The nanobody covered a mixed surface on its target, a YybH family protein from Alteromonadaceae. A helix presented aromatic side chains and a lysine, neighbouring strands offered hydrophobic and basic groups, and loops added phenylalanines and charged residues. All structures and binding changes described here came from computational prediction, and none was measured in the lab.

Target sequence: MEATNMHHPVSQLLHAMHSAVNSNDIQALQTLYCDDAVLIDKPLVAPRTDLLNALEGFKAKYMPEHVVSQGDDIVVEAGDTALVISKLYVNEKHRAENTSTHVRKAIYVFRKNSDGLWQCAIDNFFGVDLVDFA

Starting nanobody: EVKLVESGGGLVQPGGSLRLSCAASGSVSSIFAMGWYRQTPGKQRDLVADIAWFGFTRYGDSVKGRFTISRDNTKNTVYLQMNSLKPEDTAVYYCYGESILGVEYWGQGTQVTVSS

Predicted structure:
């Protein structure tokens, strides 16, 4: 299987989502997520408002010197829905020491609206770890 | 309803070592960070160490180089290896967990006493 990622519209949107998280650009994030978007957390689903606040606050508290990026996107489109499985990289901003990259497999669902624009509907950056209980 | 259970506390001589563990149970799949705070009588809880989902660690200044936090994601368990213990490390140690949404979970605490 060949990962074909940066030319698909939803892979470009995922990249924009990560760029907005890295720069704390809440206005950009608001446009990239559906109005009814959810973040996978406990009890498994969080409303969109909590998603944006959580991304900003948690990153600031626990990952203040880190950036996120993606790679090896697998995109499966079905009608107005696209499933994305992606490698999520978490790296220190200052990589002068060649610090090790943290990698996880994240899962996202995008939905195409009536204007033909994709937005993230489900953000599950826990990926399969959600069921691992670890 | 996440539950955190600490173990491993006790009495130890100065210069000795202890290993604390904290197991999380219940609906624990979303705990983003786990760790330890400590509290002496009449004082605030201070961060000892925590470890986030990706393995990034934080340590309180007074314990750096002496304490090591680690996490076994397969068991939802964190460990605190405490070496070169000093009397000022005497405190109640609380396990702490936090979801990405900022929901906080606290254990009941375990006493660590460093005394001759």
């Amino acid at each position: 299987m060949e990962a074909t990622n940066m030319h698909h519209p939803v892979s470009q949107l995922l990249h924009a989502m990560h760029s907005a998280v890295n720069s704390n650009d809440i206005q950009a994030l608001q446009t990239l997520y559906c109005d009814d978007a959810v973040l996978i957390d406990k009890p498994l689903v969080a409303p969109r408002t909590d998603l944006l606040n959580a991304l900003e606050g948690f990153k600031a508290k626990y990952m203040p010197e880190h950036v996120v990026s993606q790679g090896d996107d697998i995109v499966v489109e079905a009608g107005d829905t696209a499933l994305v499985i992606s490698k999520l990289y978490v790296n220190e901003k200052h990589r002068a020491e060649n610090t090790s990259t943290h990698v996880r497999k994240a899962i996202y669902v995008f939905r195409k609206n009536s204007d033909g624009l994709w937005q993230c509907a489900i953000d599950n950056f826990f990926g399969v770890d959600l069921v691992d209980f670890a | 309803e996440v539950k955190l259970v600490e173990s491993g506390g006790g009495l130890v001589q100065p210069g000795g070592s202890l290993r604390l563990s904290c197991a999380a149970s219940g609906s624990v799949s979303s705990i983003f960070a786990m760790g330890w705070y400590r509290q002496t009588p009449g004082k605030q809880r201070d961060l000892v160490a925590d470890i986030a989902w990706f393995g990034f660690t934080r340590y309180g200044d007074s314990v750096k180089g002496r304490f090591t936090i680690s996490r076994d994601n397969t068991k939802n368990t964190v460990y605190l290896q405490m070496n070169s213990l000093k009397p000022e490390d005497t405190a109640v140690y609380y396990c702490y967990g936090e979801s990405i949404l900022g929901v906080e979970y606290w254990g009941q605490g375990t006493q660590v006493t460093v005394s001759s």

Residues are numbered sequentially along each chain, without an antibody numbering scheme. Every replacement was in the binder, and each variant was built on, and compared with, the best design so far, called the working design.

## Position 50 in CDR2

The predicted affinity of the D50->H variant came out behind that of the starting design. The binder's D50 had only grazed target Y62, and with histidine there was no reliable binding pose. So slight a contact does not explain the loss, though removing a negative charge near target K61 may have mattered.

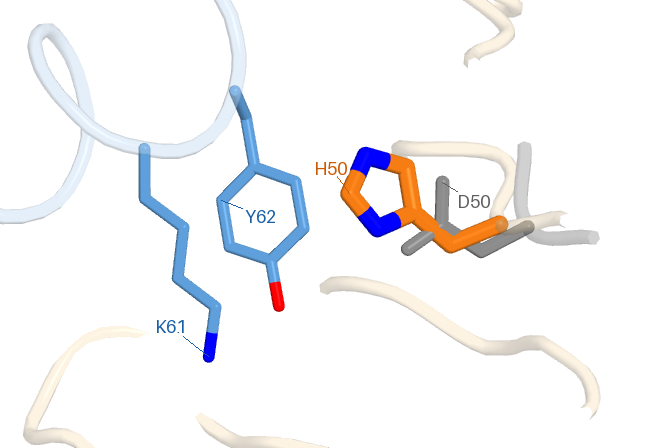
D50->H near target K61 and Y62, with the old side chain gray, the new one orange and target residues blue. Each close-up shows one of several predicted models, with close polar atoms joined by dashes; the text counts only contacts that most of the models share.

## Position 54 in CDR2

F54->S was likely detrimental to binding. The phenylalanine had rested on target L88, V90, H102 and R104, with a backbone hydrogen bond to H102. The variant could not be placed with confidence. Serine retains the backbone groups, so the missing ring, which had covered the target's strands, was the probable cause.

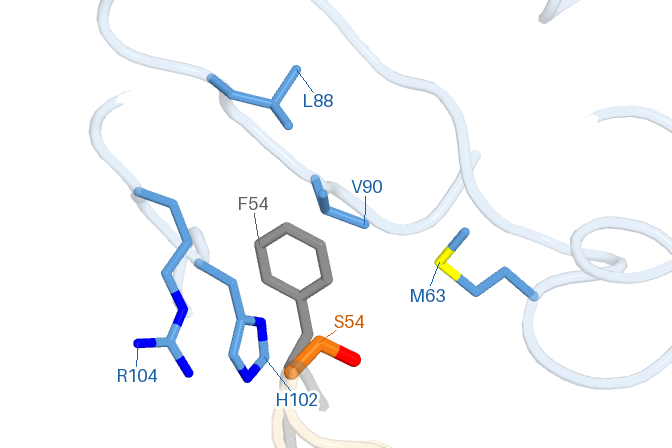
F54->S laid onto the earlier design's pose, with target L88, V90, H102 and R104.

## Positions 27, 29 and 101

S27->T, S29->A and L101->H together tended to worsen predicted binding. In CDR1, S27 had lain against target K42, while S29 brushed target F126, L130 and F133. In CDR3, L101 had contacted target D41 and A46. No dependable pose emerged. A polar histidine may have been a poor substitute for leucine, but its effect could not be separated from the other two.

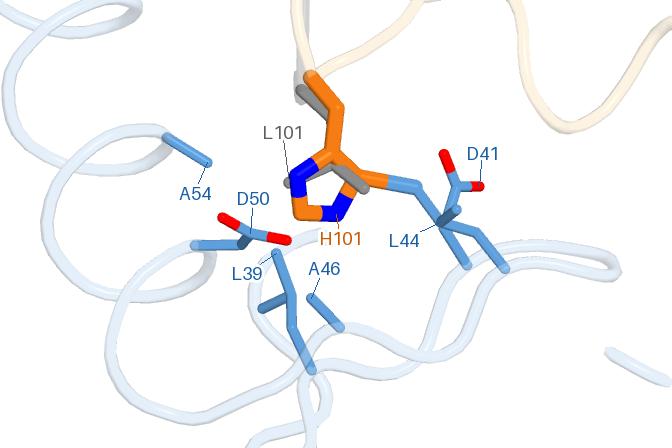
L101->H among target L39, D41, L44 and A46.

## Positions 32, 52 and 53

The combination of F32->Y, A52->P and W53->F was a predicted loss for binding. In CDR1, F32 had met target F58, F125 and F126. In CDR2, A52 had touched target Y62, and W53 had lain on target R104, F125 and F126, its backbone hydrogen-bonded to R104. The variant's placement was uncertain. A hydroxyl among phenylalanines, a constrained backbone and a smaller ring were all plausible liabilities.

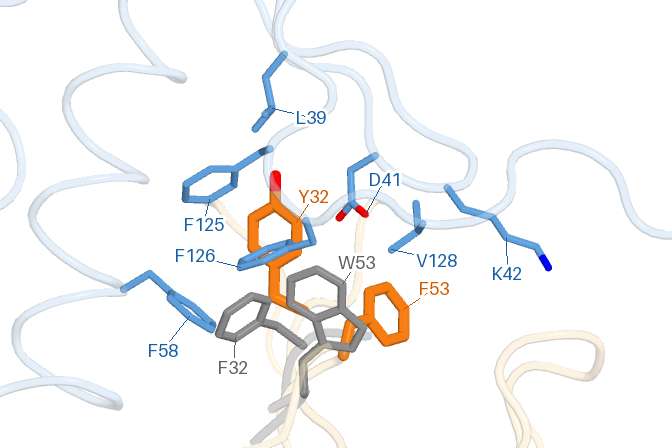
F32->Y and W53->F with target F58, F125 and F126.

## Position 98 in CDR3

E98->Q compromised the modelled affinity. The glutamate had formed a salt bridge with target K61, and both hydrogen-bonded to and leaned on target Y62. Glutamine gave no convincing pose. Since it has nearly the same shape and can still make hydrogen bonds, the negative charge was probably what counted.

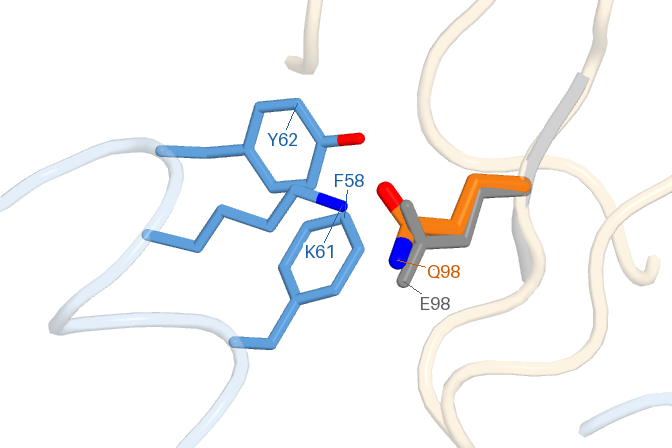
E98->Q laid onto the earlier design's pose, with target F58, K61 and Y62.

## Position 96 in CDR3

For Y96->K, the prediction was a loss of affinity. The tyrosine had hydrogen-bonded to target K61, and the variant found no settled position on the target. Lysine cannot accept that bond, and its positive charge may also have repelled K61.

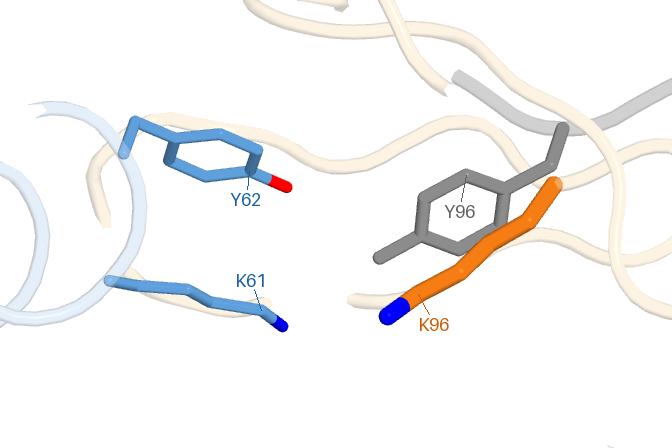
Y96->K beside target K61 and Y62.

## Position 56 in CDR2

The F56->S variant came out ahead in predicted affinity and became the working design. The phenylalanine had lain across target M63, H66, V90 and H102, whereas serine hydrogen-bonded to the backbone of target Y62.

The whole pose shifted. In CDR1, S27 gained a hydrogen bond to target D132, and S29 gained bonds to target R104 and the backbone of target D129. The binder's F32 and W53 left target F125, and its A52 left target Y62. Binder F54 now covered much of the patch vacated by F56. The large ring, for all its contacts, may have been keeping the nanobody from a better seat.

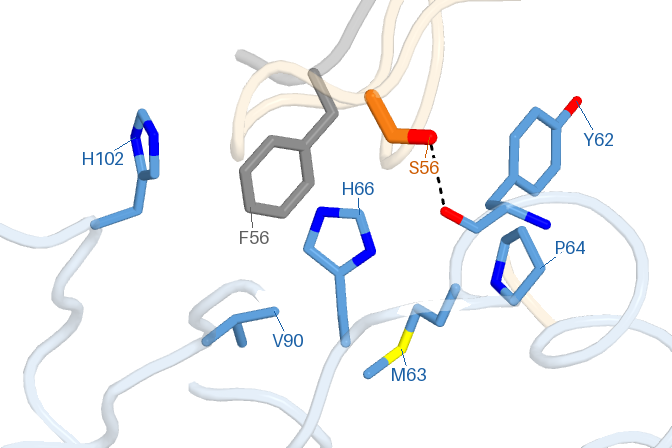
F56->S with target Y62, M63, H66, V90 and H102.

## Positions 29, 54 and 99

S29->F, F54->K and S99->M were together expected to be strongly detrimental. S29 had been bonded to target R104 and D129 and had touched target V128. F54 had covered target Y62, M63, H66, V90 and H102, and S99 in CDR3 had hydrogen-bonded to target D41. No credible pose remained. Two small polar residues had become bulky and hydrophobic while a well-packed ring became charged, and any of these could have disrupted the fit.

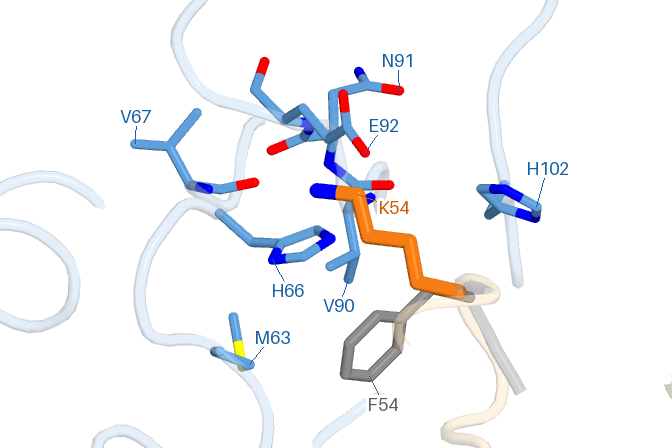
F54->K laid onto the earlier design's pose, with target M63, H66, V90 and H102.

## Positions 30, 101 and 105

S30->T, L101->F and Y105->K tended to weaken binding in the prediction. In CDR1, T30 still touched target K42 and reached target V128, but lacked the serine's hydrogen bond to the K42 backbone. F101 kept the leucine's backbone bond to target D41 and its contacts with target L44 and L51, adding packing on target D41 and A46. Y105 had skimmed target K42 and P43, while K105 made no lasting contact. Binder D50 also settled against target Y62. The added packing brought no net benefit, perhaps because of the lost hydrogen bond or the new positive charge near target K42.

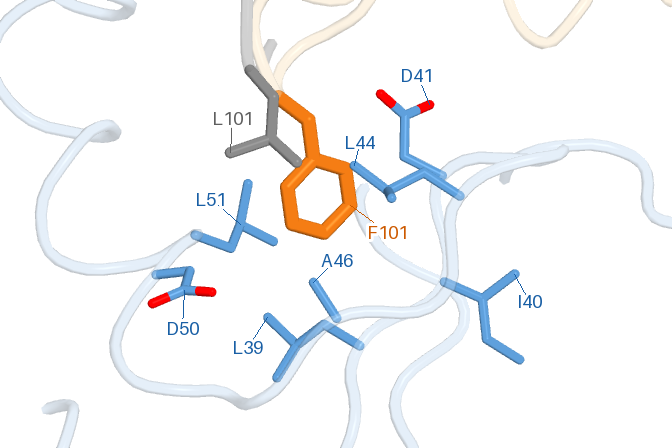
L101->F among target D41, L44, A46 and L51.

## Positions 32, 58 and 100

F32->V, R58->L and I100->F amounted to a predicted gain for binding, and all three were carried forward. V32 kept the contacts with target F58 and F126 despite its smaller size. In CDR2, R58 had held a positive charge close to target K61, whereas leucine lay against both K61 and Y62 without that repulsion. In CDR3, I100 had touched target F58, F125 and F126, and phenylalanine extended this to target L39, L51, A54 and L55.

Binder D50 also gained a salt bridge to target K61 and contact with target Y62. The backbone of binder I31 bonded to target R104, although binder L101 lost touch with target L51. A better-filled hydrophobic pocket and better-matched charges were both reasonable explanations, but neither was tested alone.

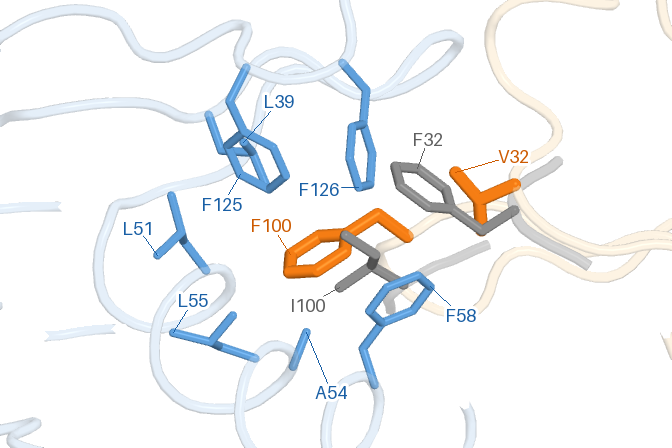
I100->F and F32->V with target L39, L51, A54, L55, F58, F125 and F126.

## Positions 30, 53 and 100

S30->T, W53->L and F100->L severely compromised the computed affinity. S30 had touched target K42, W53 had spread over target V90, H102, V103, R104 and F126, and F100 had occupied the hydrophobic pocket. The variant had no trustworthy pose. Leucine preserves hydrophobicity but lacks a ring's broad face, so shrinking both aromatics probably cost considerable packing.

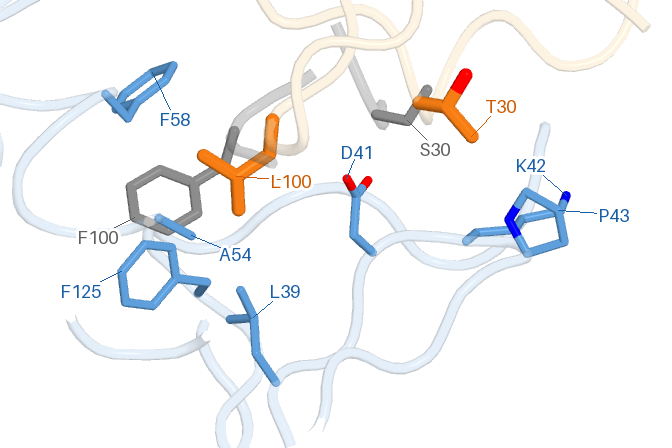
F100->L and S30->T with target L39, K42, F58 and F125.

## Another residue at position 98

The prediction for E98->W was a loss of affinity. The glutamate's salt bridge to target K61 and hydrogen bond to target Y62 disappeared, and tryptophan found no stable contact of its own. A new contact between binder V103 and target P43 did not compensate. As with glutamine, the missing charge was the likeliest cause.

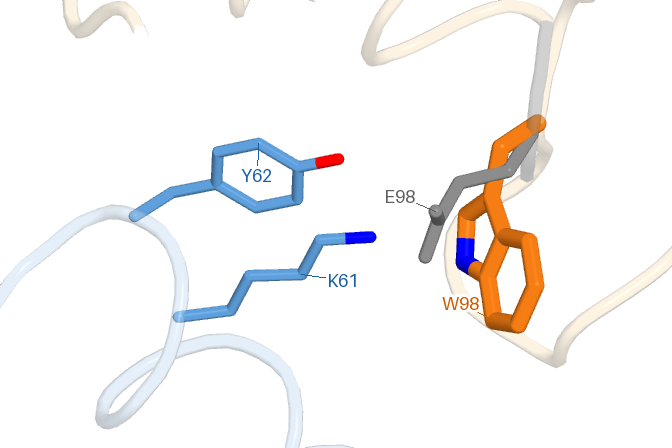
E98->W beside target K61 and Y62.

## Positions 32, 53 and 100

The variant with V32->P, W53->F and F100->G came out far behind in predicted affinity. V32 had contacted target F58 and F126, W53 the strand surface around target H102, and F100 the pocket beside the helix. No pose could be assigned reliably. Glycine would leave that pocket empty, although the proline and the smaller ring at 53 may have contributed too.

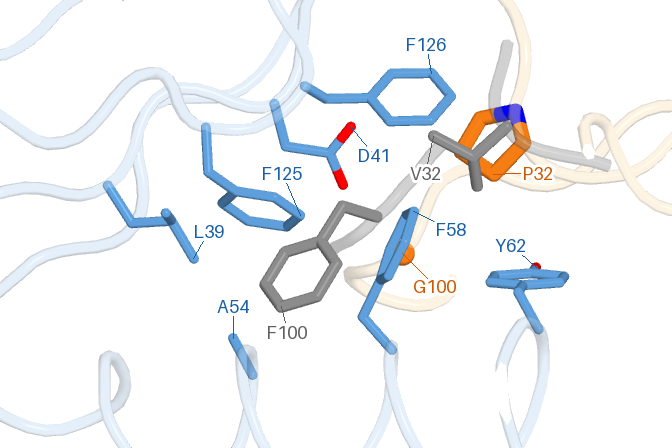
F100->G and V32->P with target L39, F58, F125 and F126.

## Positions 27, 56 and 103

S27->R, S56->V and V103->Y were jointly likely to benefit binding, and this variant became the working design. R27 gave up the serine's hydrogen bonds to target K42 and D132 and lay against target D129, an acidic neighbour that may suit arginine, though no salt bridge was seen. V56 traded the bond to the target Y62 backbone for packing on target Y62 and H66. In CDR3, Y103 reached target K42, where valine had made no consistent contact.

Elsewhere, binder S30 met target V128, S99 bonded to the backbone of target K42, and the F100 backbone bonded to target D41. CDR3 thus seemed better fastened to that loop, but no single replacement could be credited.

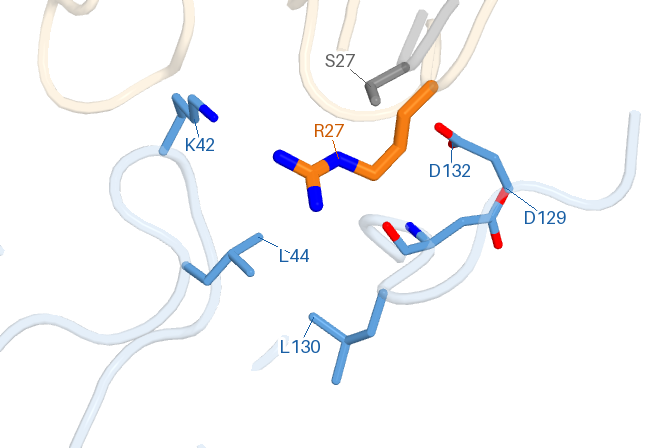
S27->R with target K42, D129 and D132.

## Positions 32, 98 and 101

V32->L, E98->L and L101->V tended to reduce predicted binding. L32 kept the contacts with target F58 and F126, and V101 kept those with target L39, D41 and D50. L98 rested on target F58 and Y62 but lost the salt bridge to target K61 and the hydrogen bond to Y62. Also gone were the hydrogen bonds from binder I31 to target R104 and from binder S99 to target K42, along with binder V56's contact with target H66. Given the earlier single replacements at 98, losing the glutamate was the leading suspect.

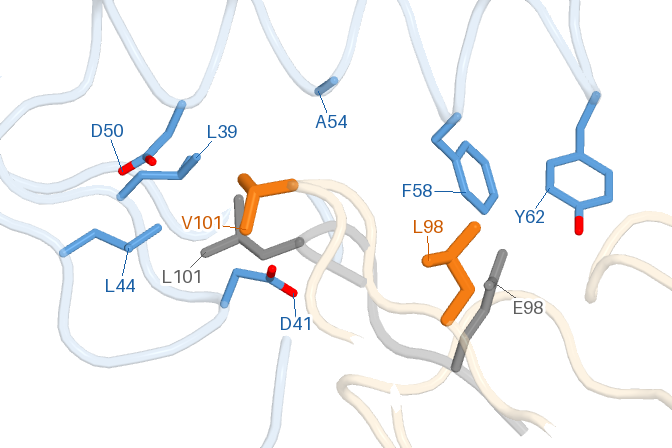
L101->V and E98->L with target L39, D41, D50, F58 and Y62.

## Positions 54, 58 and 103

F54->L, L58->I and Y103->A made for a large predicted loss in binding. Binder F54 had contacted target F58, Y62, M63, V90 and H102, binder L58 had lain on target K61 and Y62, and Y103 on target K42. The variant could not be positioned with any certainty. Losing the ring at 54 fitted the earlier serine result, but the altered branching at 58 and the truncation at 103 could have shared the blame.

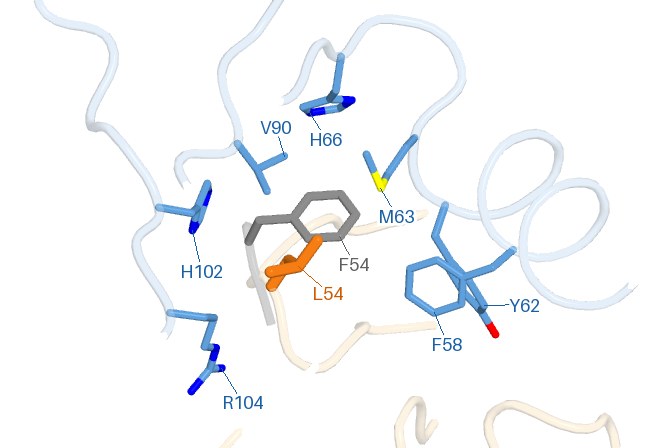
F54->L with target F58, Y62, M63, V90 and H102.

## Positions 56, 100 and 105

V56->I, F100->I and Y105->P sharply compromised the expected affinity. V56 had sat against target Y62 and H66, F100 had filled its pocket, and Y105 had barely reached target K42. No well-defined pose was found. Isoleucine at 100 had been tolerated in the starting design, so it may have fitted less well once position 32 was smaller. Extra bulk at 56 or a proline at the base of CDR3 could also have been responsible.

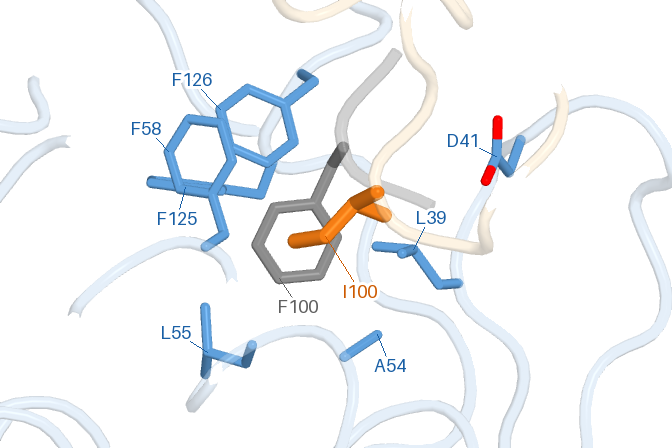
F100->I with target L39, A54, L55, F58, F125 and F126.

## The best design and what the target favors

The best design was the variant that introduced R27, V56 and Y103. It differed from the start by S27->R, F32->V, F56->V, R58->L, I100->F and V103->Y. Its predicted binding was far better than the starting design's, although its modelled interface was only moderately confident.

Final nanobody: EVKLVESGGGLVQPGGSLRLSCAASGRVSSIVAMGWYRQTPGKQRDLVADIAWFGVTLYGDSVKGRFTISRDNTKNTVYLQMNSLKPEDTAVYYCYGESFLGYEYWGQGTQVTVSS

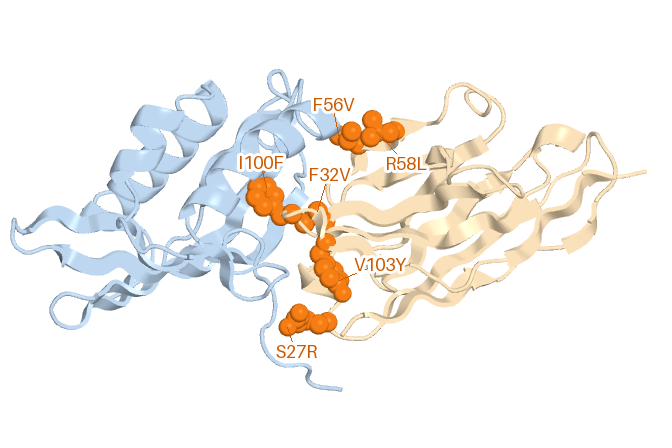
The whole final complex, with the target pale blue, the binder pale orange and side chains that differ from the start as orange spheres.

The predictions favored three aromatic anchors on the binder: W53 and F54 over the strands around target V90 and H102, and F100 in the pocket lined by target L39, L51, A54, L55, F58, F125 and F126. Only at 54 was the ring tested alone. Around target K61 and Y62, they favored acidic residues at binder positions 50 and 98, with the uncharged leucine at 58. Position 56 did better with a small side chain than with phenylalanine, and valine sufficed at 32. At the edges, binder S29 and S99 supplied hydrogen bonds to the target's loops, while R27 and Y103 added packing, though their individual contributions remained uncertain.

The changes to avoid, by these predictions, were shrinking the aromatic anchors, removing either acid, and placing positive charge near target K61. Extra hydrophobic contact was no guarantee of better predicted binding, particularly when it came at the cost of a salt bridge or hydrogen bond.